User: The target is a GAF domain-containing protein from Paenibacillus, possibly just one domain of it, and the binder is an antibody Fv.
Target sequence: MPEIIGIAAEQLHRLRLDTHSDFVAVALPDSDQRIRFHYADGNDNDRYRHMIVRSGRGVAGVAILLDRMSRLEKGHPQFEKLRLECPVMLAEKLYAAVAIPVILPLNGRGVLLTGSRSFRTYTDHETELMLMTTEAISEWFRINEITEKK
Starting binder: VH: QVQLVQSGGEVKKPGASVKVSCKASGYYFFYYKISWVRQAPGQGLEWMGWILPLFNNPNYEQKFQGRVTMTTDTSTGTAYMELRSLTSDDTAVYYCARLAYKIDNYFRVKLIDVWGQGTTVTVSS VL: DIQLTQSPDSLAVSLGERATINCKSSQSLLNERQGRNELAWYQQKPGQPPKLLIYWADTLASGVPDRFSGSGSGTDFTLTISSLQAEDVAVYYCQQNLQDQLTFGGGTKVDIK

Modelled complex:
Amino acid sequence: MPEIIGIAAEQLHRLRLDTHSDFVAVALPDSDQRIRFHYADGNDNDRYRHMIVRSGRGVAGVAILLDRMSRLEKGHPQFEKLRLECPVMLAEKLYAAVAIPVILPLNGRGVLLTGSRSFRTYTDHETELMLMTTEAISEWFRINEITEKK
Amino acid sequence: QVQLVQSGGEVKKPGASVKVSCKASGYYFFYYKISWVRQAPGQGLEWMGWILPLFNNPNYEQKFQGRVTMTTDTSTGTAYMELRSLTSDDTAVYYCARLAYKIDNYFRVKLIDVWGQGTTVTVSS
Amino acid sequence: DIQLTQSPDSLAVSLGERATINCKSSQSLLNERQGRNELAWYQQKPGQPPKLLIYWADTLASGVPDRFSGSGSGTDFTLTISSLQAEDVAVYYCQQNLQDQLTFGGGTKVDIK
């Protein structure tokens, strides 16, 4: 599995601060095709490292299934159900989250999850920054997929 | 309000280099690619490449590979484009422009949404 | 690389009449994942930078008058100005954004007859 070294940590930290969030994480497919959280910022514990994103389950799994942004914020008609289906939201005590799929080579998918420990609604500007972050991550993998030549 | 403000026009001799600056304001500089586009007198728009400030690793159009260097200074929010080994064919207006991805009706739209005012570079002997 | 060919190179149109500009791509601009054509149109007035008019081939950018419209799909695209105004004198460019290497059409100059 490729690592997002130094740069990814800085990018996640900046995104967390610029969106006024308490938690940001990236889940990526492993060699066994399981989508697992690999990097986080603002985490209170390391439990995210053991968590798998299942297609269609929770805010992150819905983003994977539908191949588009998924939001879980106050007033969502299925808030309690979808939060309970997202172990990382429970482990980090998140009450708002936005998940955006990360497009990877060979039709692969990861997910960027951004969240708050308080109820809130993310602005269009904040979700735009999350989208730009997913595009930066996708591009990093495209570049490194072909870096075997110098 | 998002703005891109470019450095002033320059007159150069063949064989020299030029470095054009593009000062960004009103948005989070790190997240958005900056494209460079030039336009020779009476001619169309020609894309030169883009740079993403986060990676500071530009993507150049093949025609300019080896002659152009694009960089950013994240402390000032400024992008730079340097073009070397100038000839009269490089006489043009040089634009910086922001490349953005936005969600429109739950789809991603890729667009150049903000342009700088342009910098005229004249190469004459 | 994707090549864009605009026609005509220039046209003169009487005030209030219809102007039509064509853009042909060497390959399809359909983004199959989203079902959208990745073609944009720009207006450049004399002495100014380009301004976005249309994206996704047919969607007006914010603040653009509704006399501008775009149509087409795949490889053939059209920009239409339904009733030309004096302020519409400009050069119009199509641009593909399907690939990371962006390309522009050669431009179409629109003048008043």
What is the site like?

Model: It is mostly helical, with neighboring strands and a loop. Nonpolar target residues such as Leu131 and Met132 lie among charged ones such as Glu128, Glu135 and Glu139. The heavy chain (HC) makes most of the contact, with a little from the light chain (LC). Numbering is sequential along each chain, and residues without an HC or LC label belong to the target. All structures and binding effects here are computed, not measured.

User: What does HC Y28N+W50N do?

Model: Predicted binding is about unchanged. In CDR-H1, HC Tyr28 rests against Asp18, His125 and Leu129, whereas asparagine only hydrogen-bonds to Asp18. In CDR-H2, position 50 loses its contact with Glu139. Both rings seem dispensable, though new contacts elsewhere may compensate. The starting sequence remains the working design.

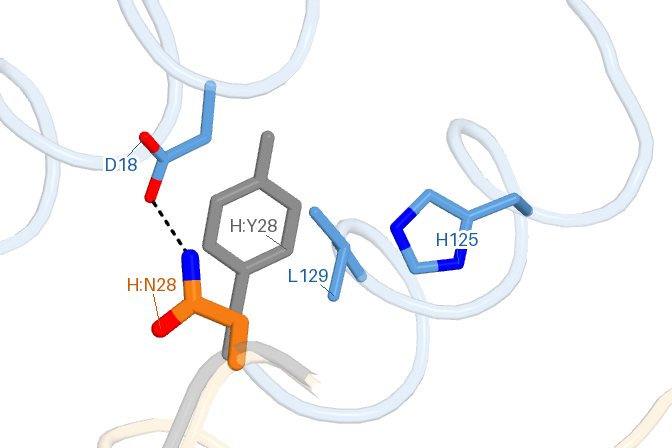
HC Y28N is shown with the old side chain gray, the new one orange, and target Asp18, His125 and Leu129 blue. Only one of the repeated predictions is pictured each time, with dashes for its possible hydrogen bonds; the text goes by what most predictions agree on, which may be fewer bonds.

User: And HC L99K, in CDR-H3?

Model: The calculation disfavors it, so it is dropped. Either side chain only grazes Met132, while LC Asp100 loses its salt bridge to Arg142. Perhaps the leucine supports the loop in a way a charged residue cannot.

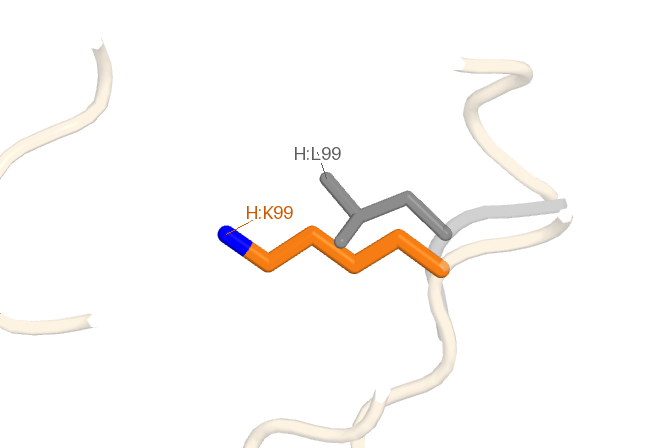
HC L99K is shown with no target residue close enough to draw.

User: What about HC K102M, in the same loop?

Model: This mutation is predicted to diminish binding and is not kept. The lysine lies against Glu128, while methionine loses that contact and just brushes Leu131. A positive side chain probably suits this acidic neighbor better than a neutral one.

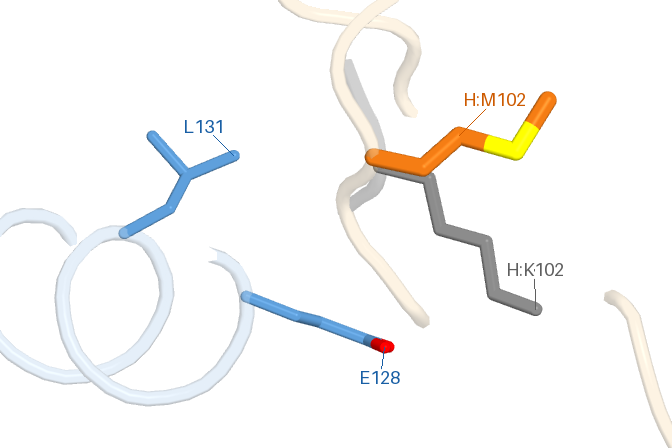
HC K102M appears with target Glu128 and Leu131.

User: How does HC L52F fare in CDR-H2?

Model: The calculation has no real preference, so leucine stays. Phenylalanine keeps the contact with Ala136 and reaches Glu139, but HC Lys33 loses its salt bridge to that glutamate. The gain and loss may cancel.

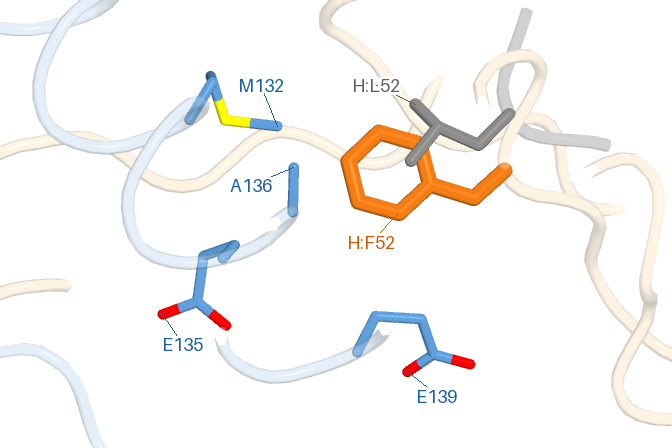
HC L52F is drawn with target Met132, Glu135, Ala136 and Glu139.

User: What happens with HC Y28W+F30W?

Model: The candidate is disfavored by the calculation and set aside. HC Trp28 still meets Asp18 and Leu129 but loses His125, and HC Trp30 leans on Arg14 as phenylalanine does. The larger rings find no new partners, though neither can be blamed individually.

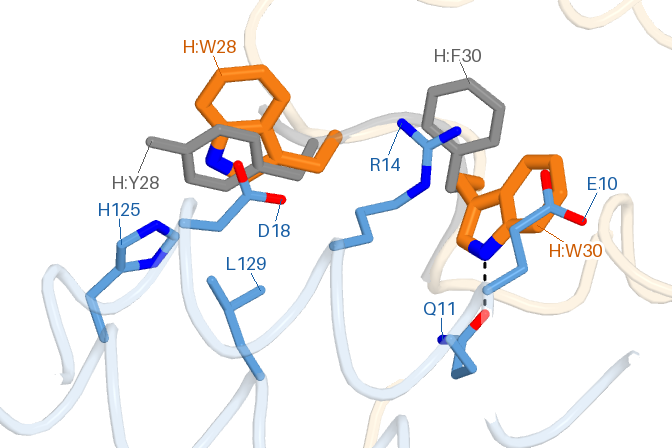
HC Y28W+F30W is shown near target Arg14, Asp18, His125 and Leu129.

User: And HC Y28R+Y32W?

Model: Predicted binding holds about level, and the working design stands. HC Arg28 trades the tyrosine's packing for a salt bridge to Asp18, but also approaches the like-charged Arg14. HC Trp32 keeps Met132 while giving up the hydrogen bond and packing with Glu128. Mixed charges on this patch may limit what arginine can gain.

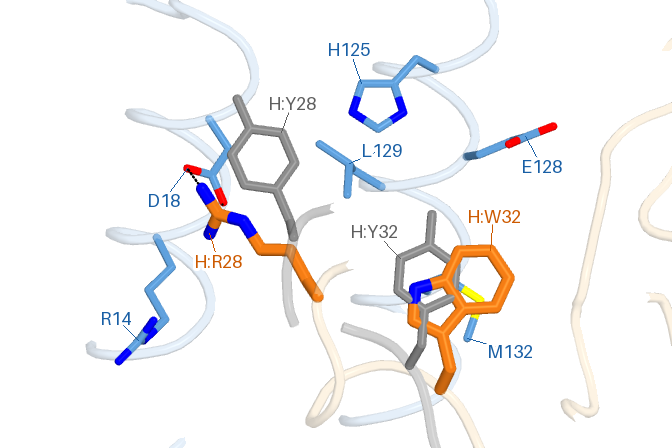
HC Y28R+Y32W appears with target Arg14, Asp18, Glu128 and Met132.

User: What does HC R108K do in CDR-H3?

Model: It is roughly neutral in the calculation and is not adopted. Arginine hydrogen-bonds to the Pro101 backbone, forms a salt bridge with Glu135 and lies along Leu131. Lysine retains only Leu131. The contacts do not explain why those losses cost so little.

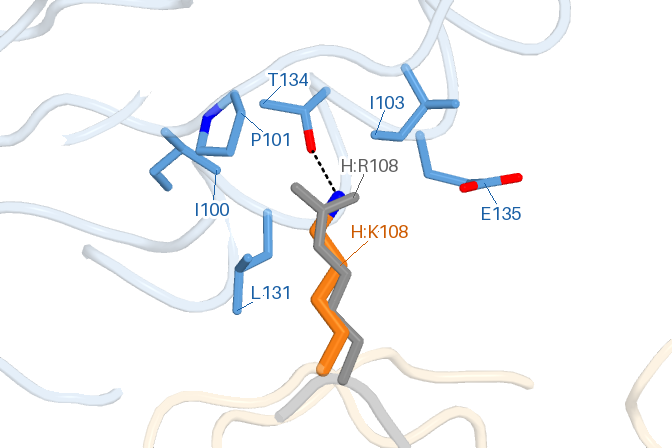
HC R108K is drawn with target Pro101, Leu131 and Glu135.

User: How about HC Y31K+R108T?

Model: This pair is predicted to diminish binding sharply and is discarded. The candidate has no reliable modelled placement, so its new contacts are unknown. It removes the arginine just described along with HC Tyr31, which hydrogen-bonds to Asp18 and the Arg14 and Leu15 backbone and nestles against Leu15, Leu129 and Met132. Losing both footholds may be too much, but their shares cannot be separated.

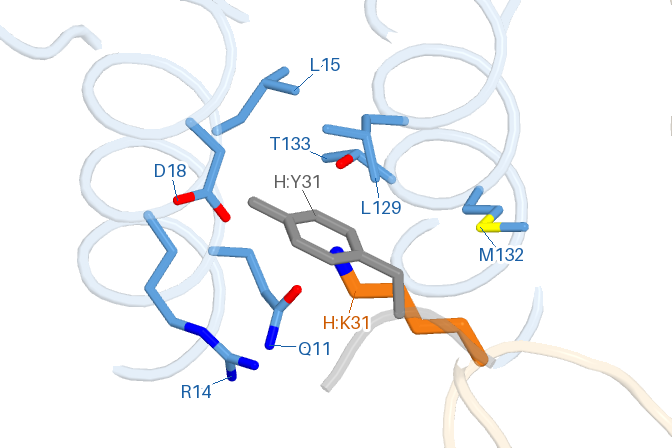
HC Y31K is shown with target Arg14, Leu15, Asp18, Leu129 and Met132.

User: What about HC Y28F+L99F?

Model: The calculation disfavors this candidate, leaving the working design as it is. HC Phe28 keeps the tyrosine's partners, and HC Phe99 skims Met132 as leucine does, so the contacts offer no clear cause. Given L99K, position 99 is a suspect, but this pair does not isolate it.

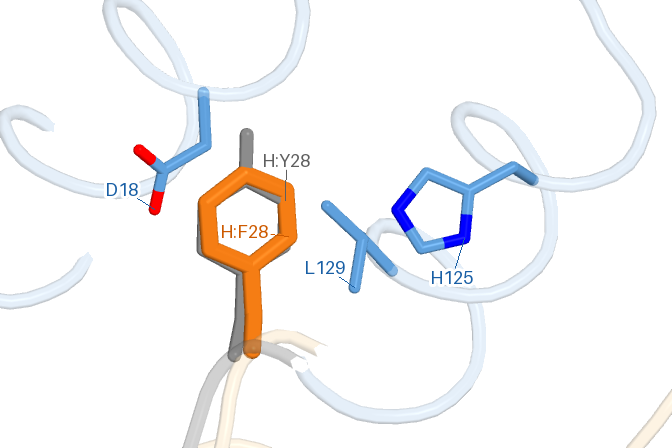
HC Y28F appears with target Asp18, His125 and Leu129.

User: And HC F30L+Y31R?

Model: There is little predicted change, so neither is carried forward. HC Leu30 loses Arg14, and HC Arg31 keeps only Met132 from the tyrosine's network, while CDR-H2 gains contact with Glu139 and Ile143. That shift may compensate. It also suggests that a positive charge at HC position 31 cannot by itself explain the Y31K+R108T result.

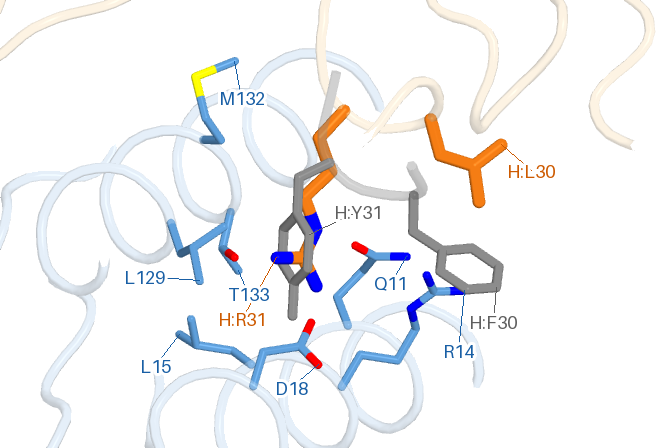
HC F30L+Y31R is drawn with target Arg14, Leu15, Asp18 and Met132.

User: What does LC R33S do in CDR-L1?

Model: Predicted binding scarcely moves, and arginine stays. It forms a salt bridge with Asp67 and touches target Ile103, but sits near the like-charged Arg109. Serine has only glancing contact with Asp67 and Arg109, probably shedding attraction and repulsion together.

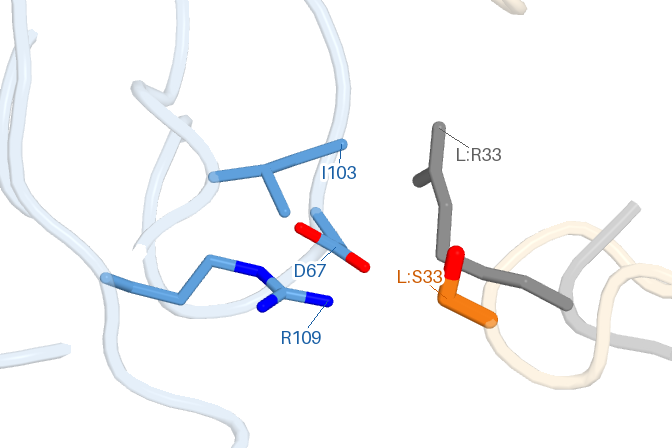
LC R33S is shown with target Asp67, Ile103 and Arg109.

User: How does HC Y31E fare?

Model: It is predicted to boost binding and joins the working design. Glutamate gives up the tyrosine's network around Leu15 and Asp18, instead lying against Met132, Thr133 and Ala136 and hydrogen-bonding to Thr133. HC Tyr28 leaves His125 and Leu129 to hydrogen-bond with Gln11 and Arg14, while HC Phe30 loses Arg14. A carboxylate can accept a bond from threonine's hydroxyl and suits the nearby arginine, which may help the loop settle differently.

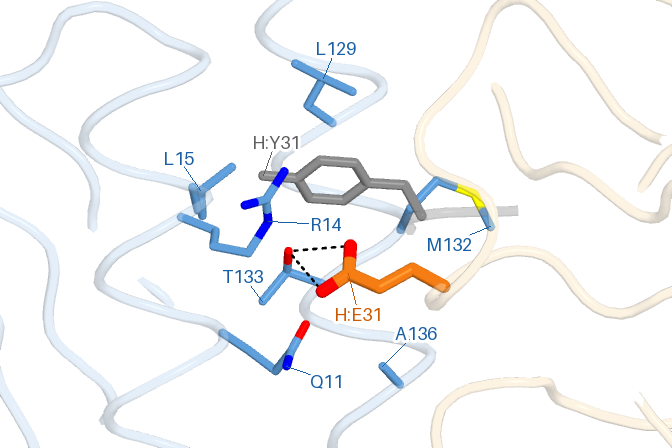
HC Y31E appears with target Arg14, Met132, Thr133 and Ala136.

User: With that in place, what about HC Y32H?

Model: The calculation puts it about level with the working design, which keeps tyrosine. Histidine retains Met132 but loses the hydrogen bond to Glu128, and HC Glu31 lets go of Thr133. New contacts from CDR-H3 and LC Arg33 may offset this. As with tryptophan earlier, the bond to Glu128 looks optional.

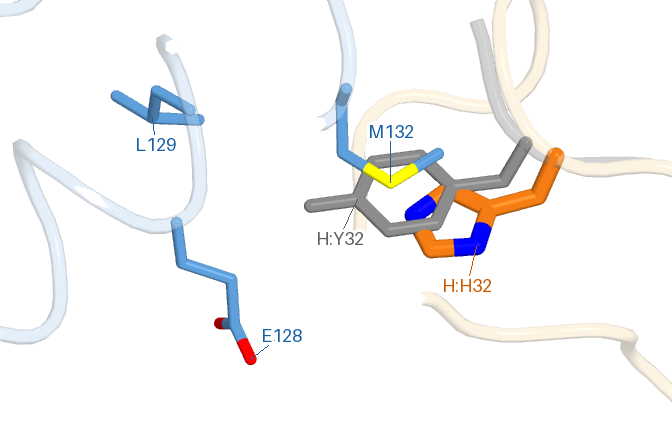
HC Y32H is drawn with target Glu128, Leu129 and Met132.

User: And HC N105D, in CDR-H3?

Model: It makes no clear difference to predicted binding and is left out. Both side chains sit at the fringe of Arg68, and the added negative charge forms no salt bridge, probably because it is too distant.

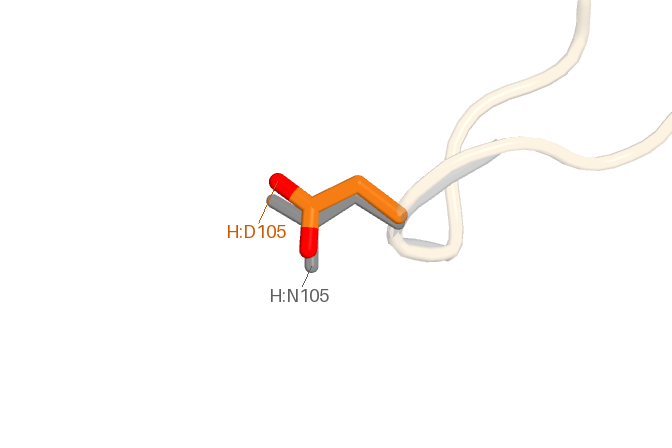
HC N105D is shown with no target residue near enough to include.

User: What happens with HC L54F, in CDR-H2?

Model: The calculation strongly disfavors it, so leucine is retained. Phenylalanine adds Ile7 to the existing contact with Gln11, but HC Tyr28 loses its hydrogen bond to Gln11 and HC Glu31 loses Thr133. The ring may crowd the neighboring CDR-H1. Y32H loses the same contacts with little effect, however, so they do not explain the size of the drop.

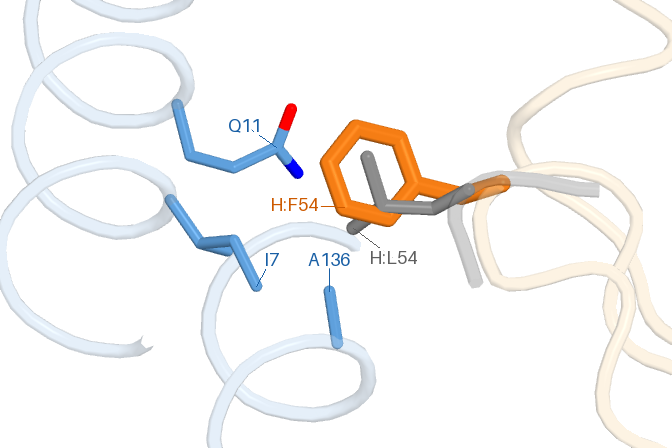
HC L54F appears with target Ile7, Gln11 and Ala136.

User: What about HC F30V+I103F?

Model: This candidate is favored by the calculation, and both mutations enter the working design. HC Phe30 has no lasting contact by now, and valine merely brushes Gln11. In CDR-H3, HC Phe103 keeps the isoleucine's partners, Met69 and Leu131, and extends to Ile100 and Thr127. Glu128 loses its hydrogen bond with HC Tyr32 and its salt bridge with HC Lys102. Fuller coverage of a largely nonpolar patch plausibly outweighs that, though neither mutation is tested alone.

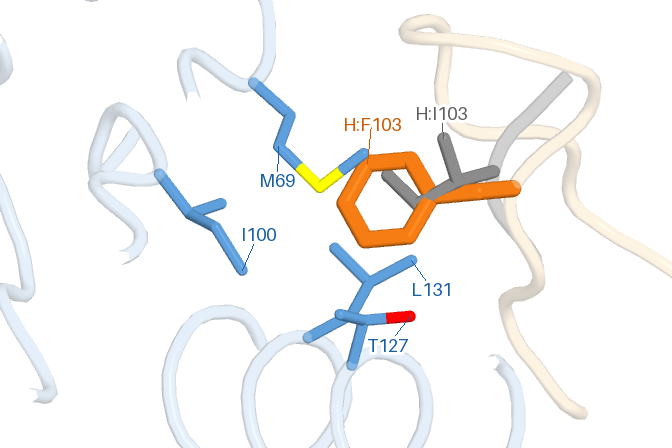
HC I103F is drawn with target Met69, Ile100, Thr127 and Leu131.

User: Which design comes out best overall?

Model: The one carrying HC F30V+Y31E+I103F. It is predicted to bind far better than the start, with a confidently modelled interface.
Final sequence: VH: QVQLVQSGGEVKKPGASVKVSCKASGYYFVEYKISWVRQAPGQGLEWMGWILPLFNNPNYEQKFQGRVTMTTDTSTGTAYMELRSLTSDDTAVYYCARLAYKFDNYFRVKLIDVWGQGTTVTVSS VL: DIQLTQSPDSLAVSLGERATINCKSSQSLLNERQGRNELAWYQQKPGQPPKLLIYWADTLASGVPDRFSGSGSGTDFTLTISSLQAEDVAVYYCQQNLQDQLTFGGGTKVDIK

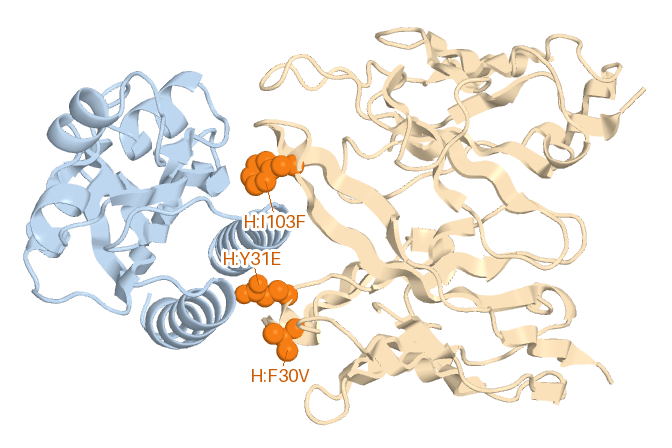
The whole final complex shows the target pale blue, the binder pale orange, and side chains that differ from the start as orange spheres.

User: So what does this target want from a binder?

Model: The predictions favor nonpolar cover around Leu131 and Met132, supplied by aromatic rings at HC positions 32, 101 and 103, with the gain at 103 seen only alongside HC Val30. HC Phe55 covers Ile7, Trp140 and Ile143, and HC Tyr106 lies along Arg68, Met69 and Arg71, though neither position is varied.

Among polar residues, they favor glutamate at HC position 31, which in the final model hydrogen-bonds to Thr133 and forms a salt bridge with Arg14. Positive side chains face the target's acids: HC Lys102 by Glu128, HC Arg108 by Glu135 and HC Lys33 by Glu139. Lysine is tolerated at HC position 108, as is serine at LC position 33.

The calculation favors keeping leucine at HC positions 54 and 99. It argues against HC K102M, the paired tryptophans at HC positions 28 and 30, and most strongly HC L54F and HC Y31K+R108T. An added contact can come with a large predicted loss, so each larger side chain needs judging by its effect on the whole interface.